Sequence variants of a nanobody against an exopolysaccharide biosynthesis O-acetyltransferase

The target is the exopolysaccharide biosynthesis O-acetyltransferase from Bacteroidota, possibly one domain of it, and the binder is a nanobody. Residues are numbered sequentially along each chain.

Target sequence: MRKLLWNFLSKIYPLFLRKRYRMNIGKNVIISYKARLDKSINPSGIYIGDNTWILANSLILAHDHLRSLKLDTHIGSNCLIGVDSIIMPGITIGNHVVVGAGAIVTKNIKSNCIVAGNPAKVIKEGVKLNDKGQLINEII

Starting nanobody, the first parent: EVQLVESGGGLVQAGGSLRLFCAASGFTISGDPMAWLRQAPGKRREWVALIDPDGDAVYADSVKDRFTISRDNAKNTVSLQMNSLKPEDTAIYFCARLSEDEDDLWGQGTQVTVSS

Predicted structure:
Amino acid sequence: MRKLLWNFLSKIYPLFLRKRYRMNIGKNVIISYKARLDKSINPSGIYIGDNTWILANSLILAHDHLRSLKLDTHIGSNCLIGVDSIIMPGITIGNHVVVGAGAIVTKNIKSNCIVAGNPAKVIKEGVKLNDKGQLINEII
Amino acid sequence: EVQLVESGGGLVQAGGSLRLFCAASGFTISGDPMAWLRQAPGKRREWVALIDPDGDAVYADSVKDRFTISRDNAKNTVSLQMNSLKPEDTAIYFCARLSEDEDDLWGQGTQVTVSS
């Protein structure tokens, strides 16, 4: 049973990230403790919308060390950021987006799609997610 | 066999200090968040403190600035330093390991009683 982990990921960890690192995290967000967010250089430049799930080993970058830039990264509402994926610094992801496992997102992603691969490309459009990171219905 | 064993509980006067220890066996704590929770008589179990694998700590408002959670990965232990104790801190204190790969792991708990 993982009720303690669920309580941590759903309530405690997002609150901690908001308070300690001033990350801009919406309501009902799930963030794996194994996800790697920019806690040192530009943590306040991370934006995560309501009902979005950030899965294990995903990497959400908000600074470009090579160019010495802080680049804010925006992830919309009702998204699923898949395991082992990478969101490059300065990316804007819309609402109702699935980032597939292992995807490398190098360009902004419009709402209501699934992206996959390296570099990530749209593989399906017209999708919608519920508040639990699950596909619910295709938009007709 | 994996387990967590708490120790260091006891009776202490209000305003005093106590240090709890949690020893893990059968697994290595270095990759997992570790937590202290407590349960007072007739109350629900509540979060006290949590320390992530990187050493960042989170505290309940009721214990902030009085309690300090620490981890010692080399000794495979977690500790809770409790200062400025109040009667309201009286509870059974539990150590827990959180994991995305395995079920929650709990110790048996150690009683802390703070007398006025």

All structures and effects described here are computed from models of the interface; none has been measured by experiment.

1. P33F/P53V/E100D on the binder: predicted binding falls far below the parent. In the parent, P33 in CDR1 sits against target F8 and Y33, and P53 in CDR2 sits against target Y33. E100 in CDR3 does more: its backbone hydrogen-bonds to target R2 and Y33, its side chain hydrogen-bonds to S32 and to the backbone of Y33, and it also touches L5 and K34. The model of the variant does not settle on a reliable pose, so the contacts of F33, V53 and D100 cannot be read. Aspartate keeps the negative charge of glutamate but is shorter, which may cost some of the E100 contacts. The three mutations come together, however, and the loss cannot be assigned to any one of them. The parent is unchanged.

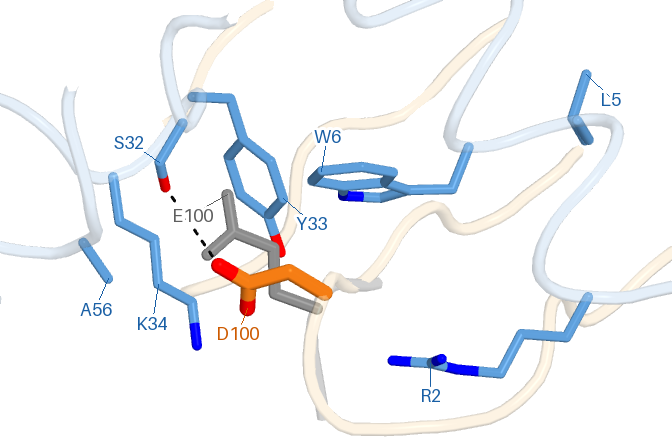
Close-up of E100D with target residues R2, L5, W6, S32, Y33, K34 and A56; the old side chain is gray, the new one orange and the target blue. These views use one predicted model apiece and draw its polar contacts as dashes; the text follows the consensus of the predictions, so the two can differ.

2. P33A/D103K is likely a setback, by a clear margin. A33 in CDR1 keeps the contact with target Y33 but loses the one with F8. In CDR3, the parent's D103 touches target M1 and hydrogen-bonds through its side chain to the M1 backbone, whereas K103 has no steady contact with the target. Nearby, L98 gains a backbone hydrogen bond to Y33 but loses L5, E100 loses its backbone hydrogen bond to Y33, and D104 loses its backbone pairing with M1. A plausible reason is charge: lysine is positive, and this stretch of the target carries the basic residues R2 and K3. The smaller side chain at position 33 may contribute too, and the pair does not separate the two effects. The parent is kept.

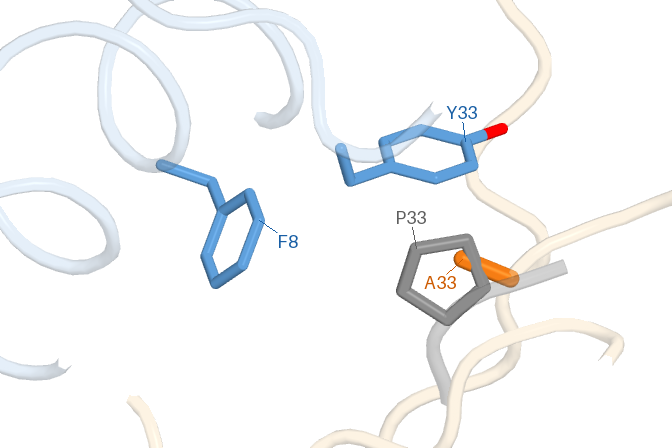
Close-up of P33A with target residues F8 and Y33.

3. The short version for D52M/R97K/L98G: likely better binding, and the variant becomes the new parent. In CDR2, D52 forms a salt bridge with target K39; M52 gives that up and sits against L9, Y13 and Y33 instead. In CDR3, R97 has no steady contact and K97 only grazes L5, while L98 touches L4, L5 and F8 and G98 merely brushes L5 and Y33. The whole pose shifts. P33 now meets L9 rather than F8, A35 reaches L5 and D56 reaches Y21, while W47 loses I12 and L50 loses F8. Methionine is hydrophobic, which probably suits L9 and the aromatic residues around it. How much the other two mutations add is unknown, since all three arrive together.

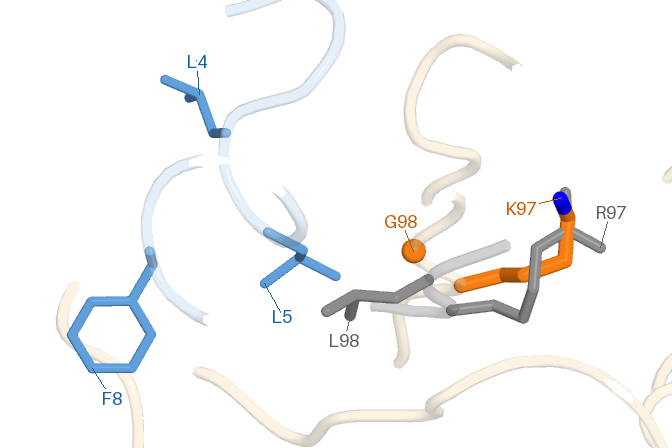
Close-up of L98G and R97K with target residues L4, L5 and F8.

4. D32N/D54A/D56G in the binder is expected to lower affinity for the target, and by a large amount. In the new parent, D32 in CDR1 hydrogen-bonds to target Y33, and N32 only grazes it. In CDR2, D54 and D56 both form salt bridges with target K39, and D56 also touches F16 and Y21 and hydrogen-bonds to Y21. A54 and G56 have no steady contact at all. Further losses appear at M52, which leaves Y33, and in the backbone hydrogen bonds of E100 to Y33 and of D104 to R2. Removing two negative charges that face a lysine is the likeliest source of the damage, although the variant does not isolate either one. The parent stands.

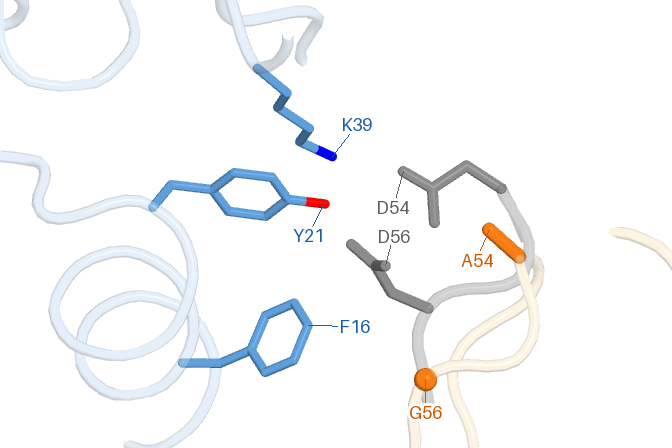
Close-up of D56G and D54A with target residues F16, Y21 and K39.

5. D32F/D54Y/S99W on the binder: predicted binding is far down against the parent. D32 hydrogen-bonds to target Y33, D54 forms a salt bridge with K39, and S99 in CDR3 lightly touches K3, W6 and Y33. All three positions receive large aromatic side chains, and the model finds no dependable placement for the result. Tyrosine at 54 cannot supply the negative charge that pairs with K39, which may be part of the problem, but the contacts do not show which mutation matters most. The parent stays as it is.

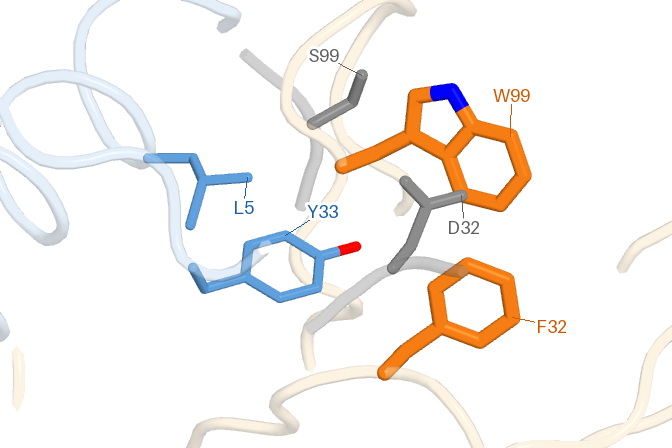
Close-up of S99W and D32F with target residues L5 and Y33.

6. E100G is likely a severe setback. In the parent, E100 has backbone hydrogen bonds to target K3 and Y33, a side-chain hydrogen bond to S32, and contacts with W6, S32 and Y33. Glycine has no side chain, so it can offer neither the hydrogen bond to S32 nor the side-chain packing. With this single mutation the predicted pose is no longer trustworthy, which suggests that the glutamate side chain is important to the modelled interface. The parent is retained.

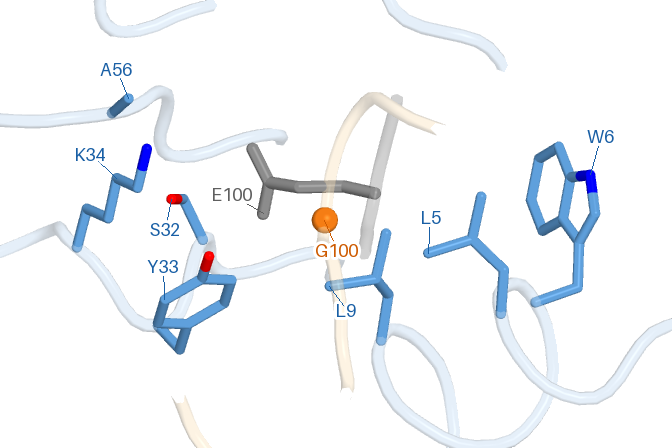
Close-up of E100G with target residues L5, W6, L9, S32, Y33, K34 and A56.

7. The short version for S99A: likely worse binding. The parent's S99 has only light contact with target K3, W6 and Y33, and A99 keeps only a light touch on Y33. The more visible losses are at its CDR3 neighbors: E100 gives up its backbone hydrogen bond to K3, and D101 its salt bridge with K34. The mutation removes a small polar hydroxyl, but S99 makes no hydrogen bond to the target in the parent, so its own contacts do not fully explain the decline. The parent does not change.

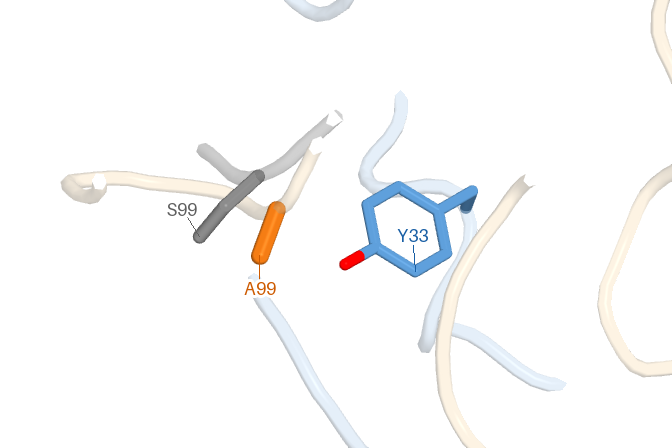
Close-up of S99A with target residue Y33.

8. D104M in the binder is expected to lower affinity for the target substantially. D104, in CDR3, pairs backbone to backbone with target R2, hydrogen-bonds through its side chain to the backbones of L4 and L5, and touches K3 and L5. M104 only skims R2, L5, W6 and L9. The pose shifts, with some compensation: W47 gains I12, M52 gains F16, and D56 gains a salt bridge with R20. Against that, A35 loses L5, M52 loses L9 and P53 loses Y33. Methionine's side chain is nonpolar and cannot replace the hydrogen bonds of the carboxylate, which is probably why the gains do not make up the difference. The parent remains.

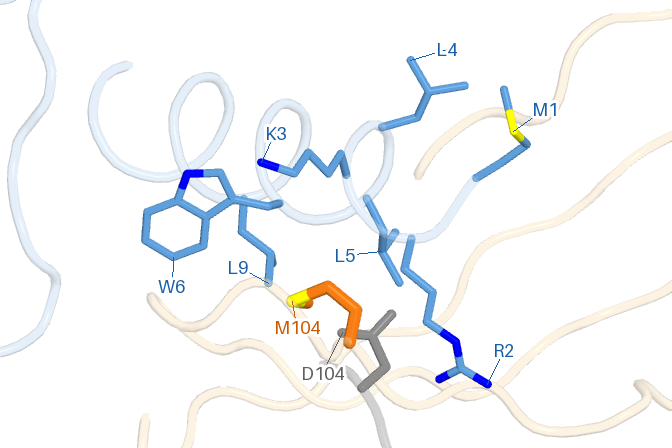
Close-up of D104M with target residues M1, R2, K3, L4, L5, W6 and L9.

9. V58I/S99T on the binder: predicted binding is up against the parent, and both mutations are carried forward. In CDR2, V58 sits against target I12 and F16, and I58 meets the same two residues. In CDR3, T99 lightly touches W6 and Y33 but no longer K3. Elsewhere L50 gains L5 and F8, while E100 loses its packing against S32. Isoleucine is a slightly larger hydrophobic side chain than valine, which may suit a site formed by I12 and F16. Threonine keeps the hydroxyl of serine, but the pair does not reveal its separate effect.

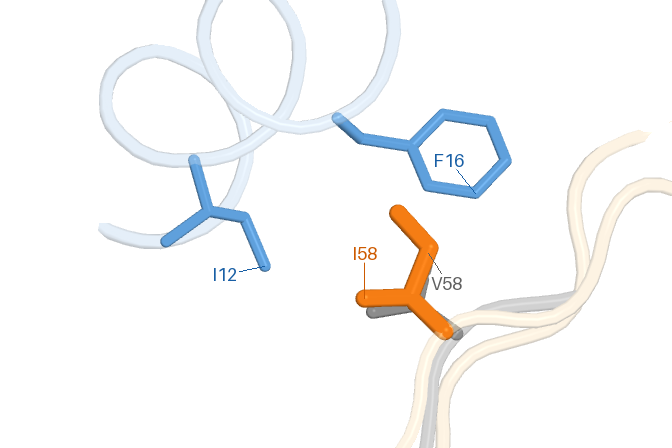
Close-up of V58I with target residues I12 and F16.

10. P33S/E100R/D101I is likely a large setback. P33 touches target L9 and Y33. E100 has backbone hydrogen bonds to K3 and Y33, a side-chain hydrogen bond to S32, and contacts with W6 and Y33. D101, also in CDR3, forms a salt bridge with K34. The variant has no pose that can be relied on. Its CDR3 loses two negative charges and gains a positive one close to K3 and K34, so electrostatic repulsion is a reasonable suspicion, though the share of each mutation is unresolved. The parent is not replaced.

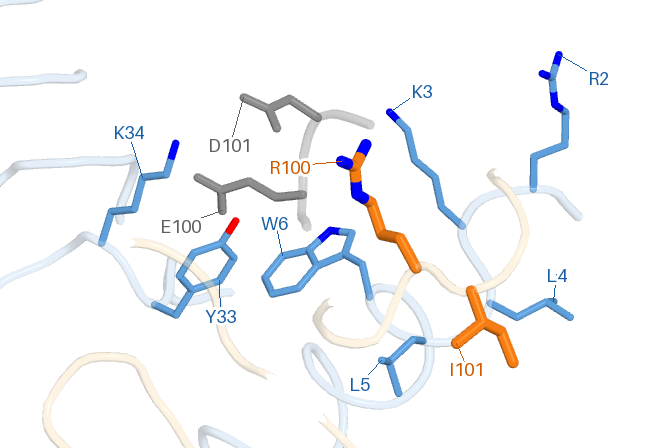
Close-up of E100R and D101I, with the variant laid onto the earlier design's pose and target residues R2, K3, L4, L5, W6, Y33 and K34.

11. The short version for A96S/D101S/D103N: likely worse binding. All three positions are in CDR3. S96 grazes target L5 just as A96 does. D101 loses its salt bridge with K34, and S101 only brushes K3. D103 loses its salt bridge with R2, and N103 makes slight contact with M1, R2 and K3. L50 gains L9, E100 regains packing against S32 and W106 gains L4, but E100 loses its backbone hydrogen bond to Y33. The likely cost is the exchange of two acids for neutral side chains opposite basic residues, though the two cannot be separated. The parent holds.

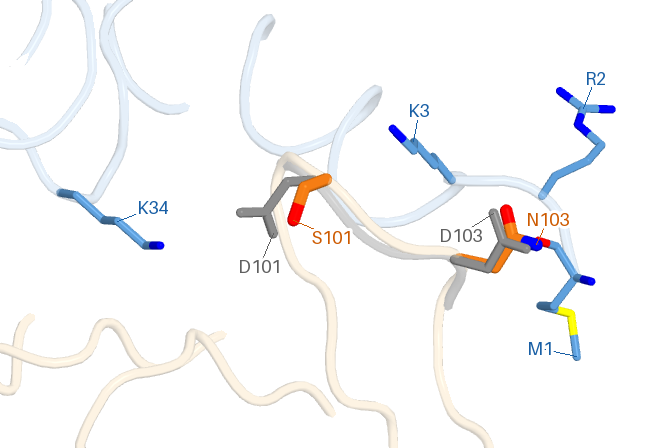
Close-up of D103N and D101S with target residues M1, R2, K3 and K34.

12. P33F in the binder is expected to raise affinity for the target, and the variant becomes the parent. P33 touches target L9 and Y33; F33 touches L5, W6, L9 and Y33. L37 gains L5 and E100 gains S32, while A35 and L50 each lose L5 and M52 loses Y33. A larger aromatic side chain probably suits this hydrophobic, aromatic patch better than proline does. The same mutation appears in the first variant, but there it is combined with P53V and E100D on a different parent, so that result does not contradict this one.

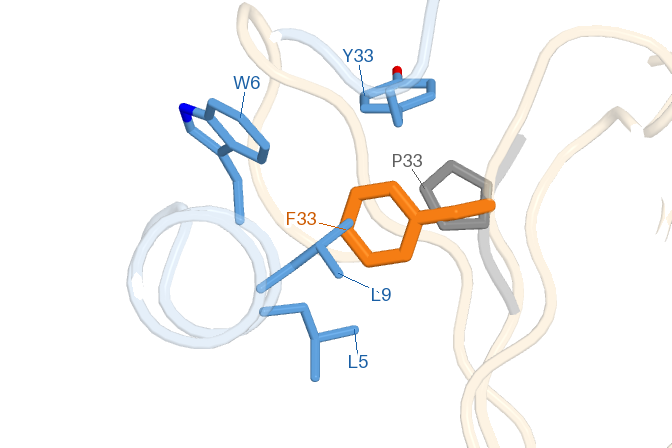
Close-up of P33F with target residues L5, W6, L9 and Y33.

13. M52D/D103P on the binder: predicted binding is far down against the parent. M52 sits against target L9 and Y13, and D103 touches M1 and R2. The model gives no reliable pose for the variant. Aspartate is charged and poorly matched to L9, while proline removes the acid next to R2. Either change could be responsible, and the variant does not tell them apart. The parent is unchanged.

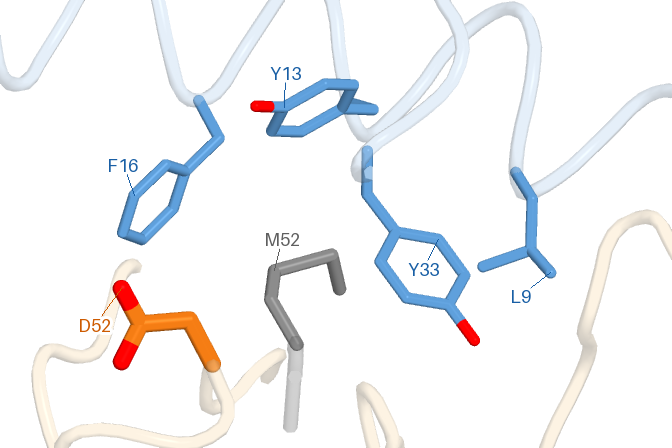
Close-up of M52D with target residues L9, Y13, F16 and Y33.

14. E100K is likely a setback. E100 has a backbone hydrogen bond to target K3, a side-chain hydrogen bond to S32, and contacts with W6, S32 and Y33. K100 keeps only the contact with W6. D103 also loses M1, and D104 loses its backbone pairing with R2. Reversing the charge near K3 and K34 is probably unfavorable. The parent stays in place.

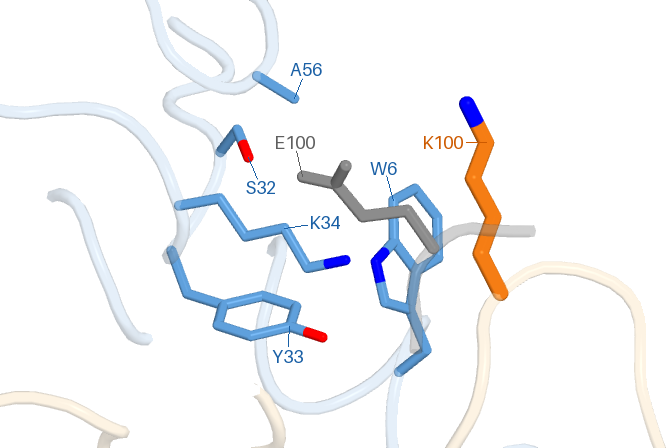
Close-up of E100K with target residues W6, S32, Y33, K34 and A56.

15. The short version for D32N: likely no change. In this parent D32 only grazes target Y33, and N32 does the same. The one recorded loss is the contact between D103 and M1. With so little contact at position 32, there is probably little for the mutation to alter. The parent is kept, and D32 stays.

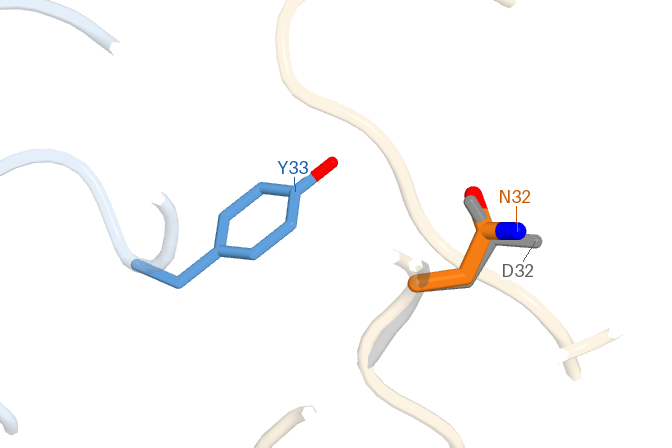
Close-up of D32N with target residue Y33.

The best design overall is the P33F variant of paragraph 12, which also carries D52M, R97K, L98G, V58I and S99T. Its predicted binding is far better than that of the starting nanobody.

Final nanobody: EVQLVESGGGLVQAGGSLRLFCAASGFTISGDFMAWLRQAPGKRREWVALIMPDGDAIYADSVKDRFTISRDNAKNTVSLQMNSLKPEDTAIYFCAKGTEDEDDLWGQGTQVTVSS

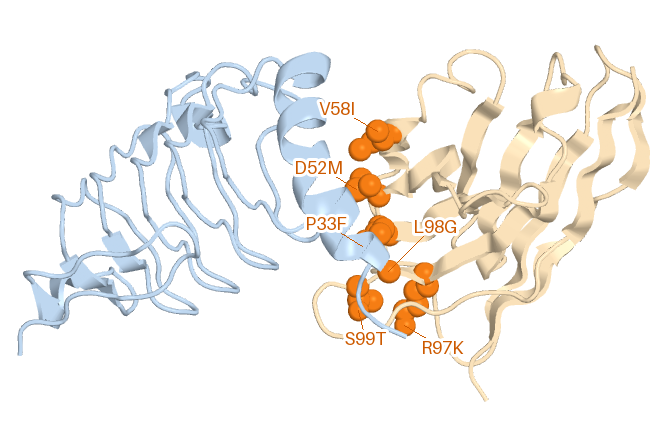
The whole final complex, with the target pale blue, the binder pale orange and the side chains that differ from the start shown as orange spheres.

The predictions favor a binder that combines hydrophobic contacts with well-placed acids. At position 33, a large aromatic side chain is preferred: phenylalanine meets target L5, W6, L9 and Y33, whereas alanine and serine appear only in weaker combinations. Position 52 seems to want a hydrophobic residue such as methionine against L9 and Y13, and position 58 a branched aliphatic one against I12 and F16, although both gains come from combined mutations.

The acids answer the target's basic residues. D54 and D56 face K39, and losing both together is costly. D101 pairs with K34 in several of the models, and D103 lies near M1 and R2; every variant that changes either one is predicted to be worse, but always alongside other mutations. The evidence is firmer for E100 and D104, which were also changed alone. Position 100 needs glutamate, as aspartate, glycine, arginine and lysine all accompany losses, and position 104 needs an acid that can hydrogen-bond to the backbones of L4 and L5.

Position 99 favors a small hydroxyl side chain; alanine alone is worse, and tryptophan appears only in a failed combination. Position 32 tolerates asparagine in the final parent. What to avoid is positive charge in CDR3 at positions 100 and 103, a nonpolar residue at 104, and the loss of the acids facing K39.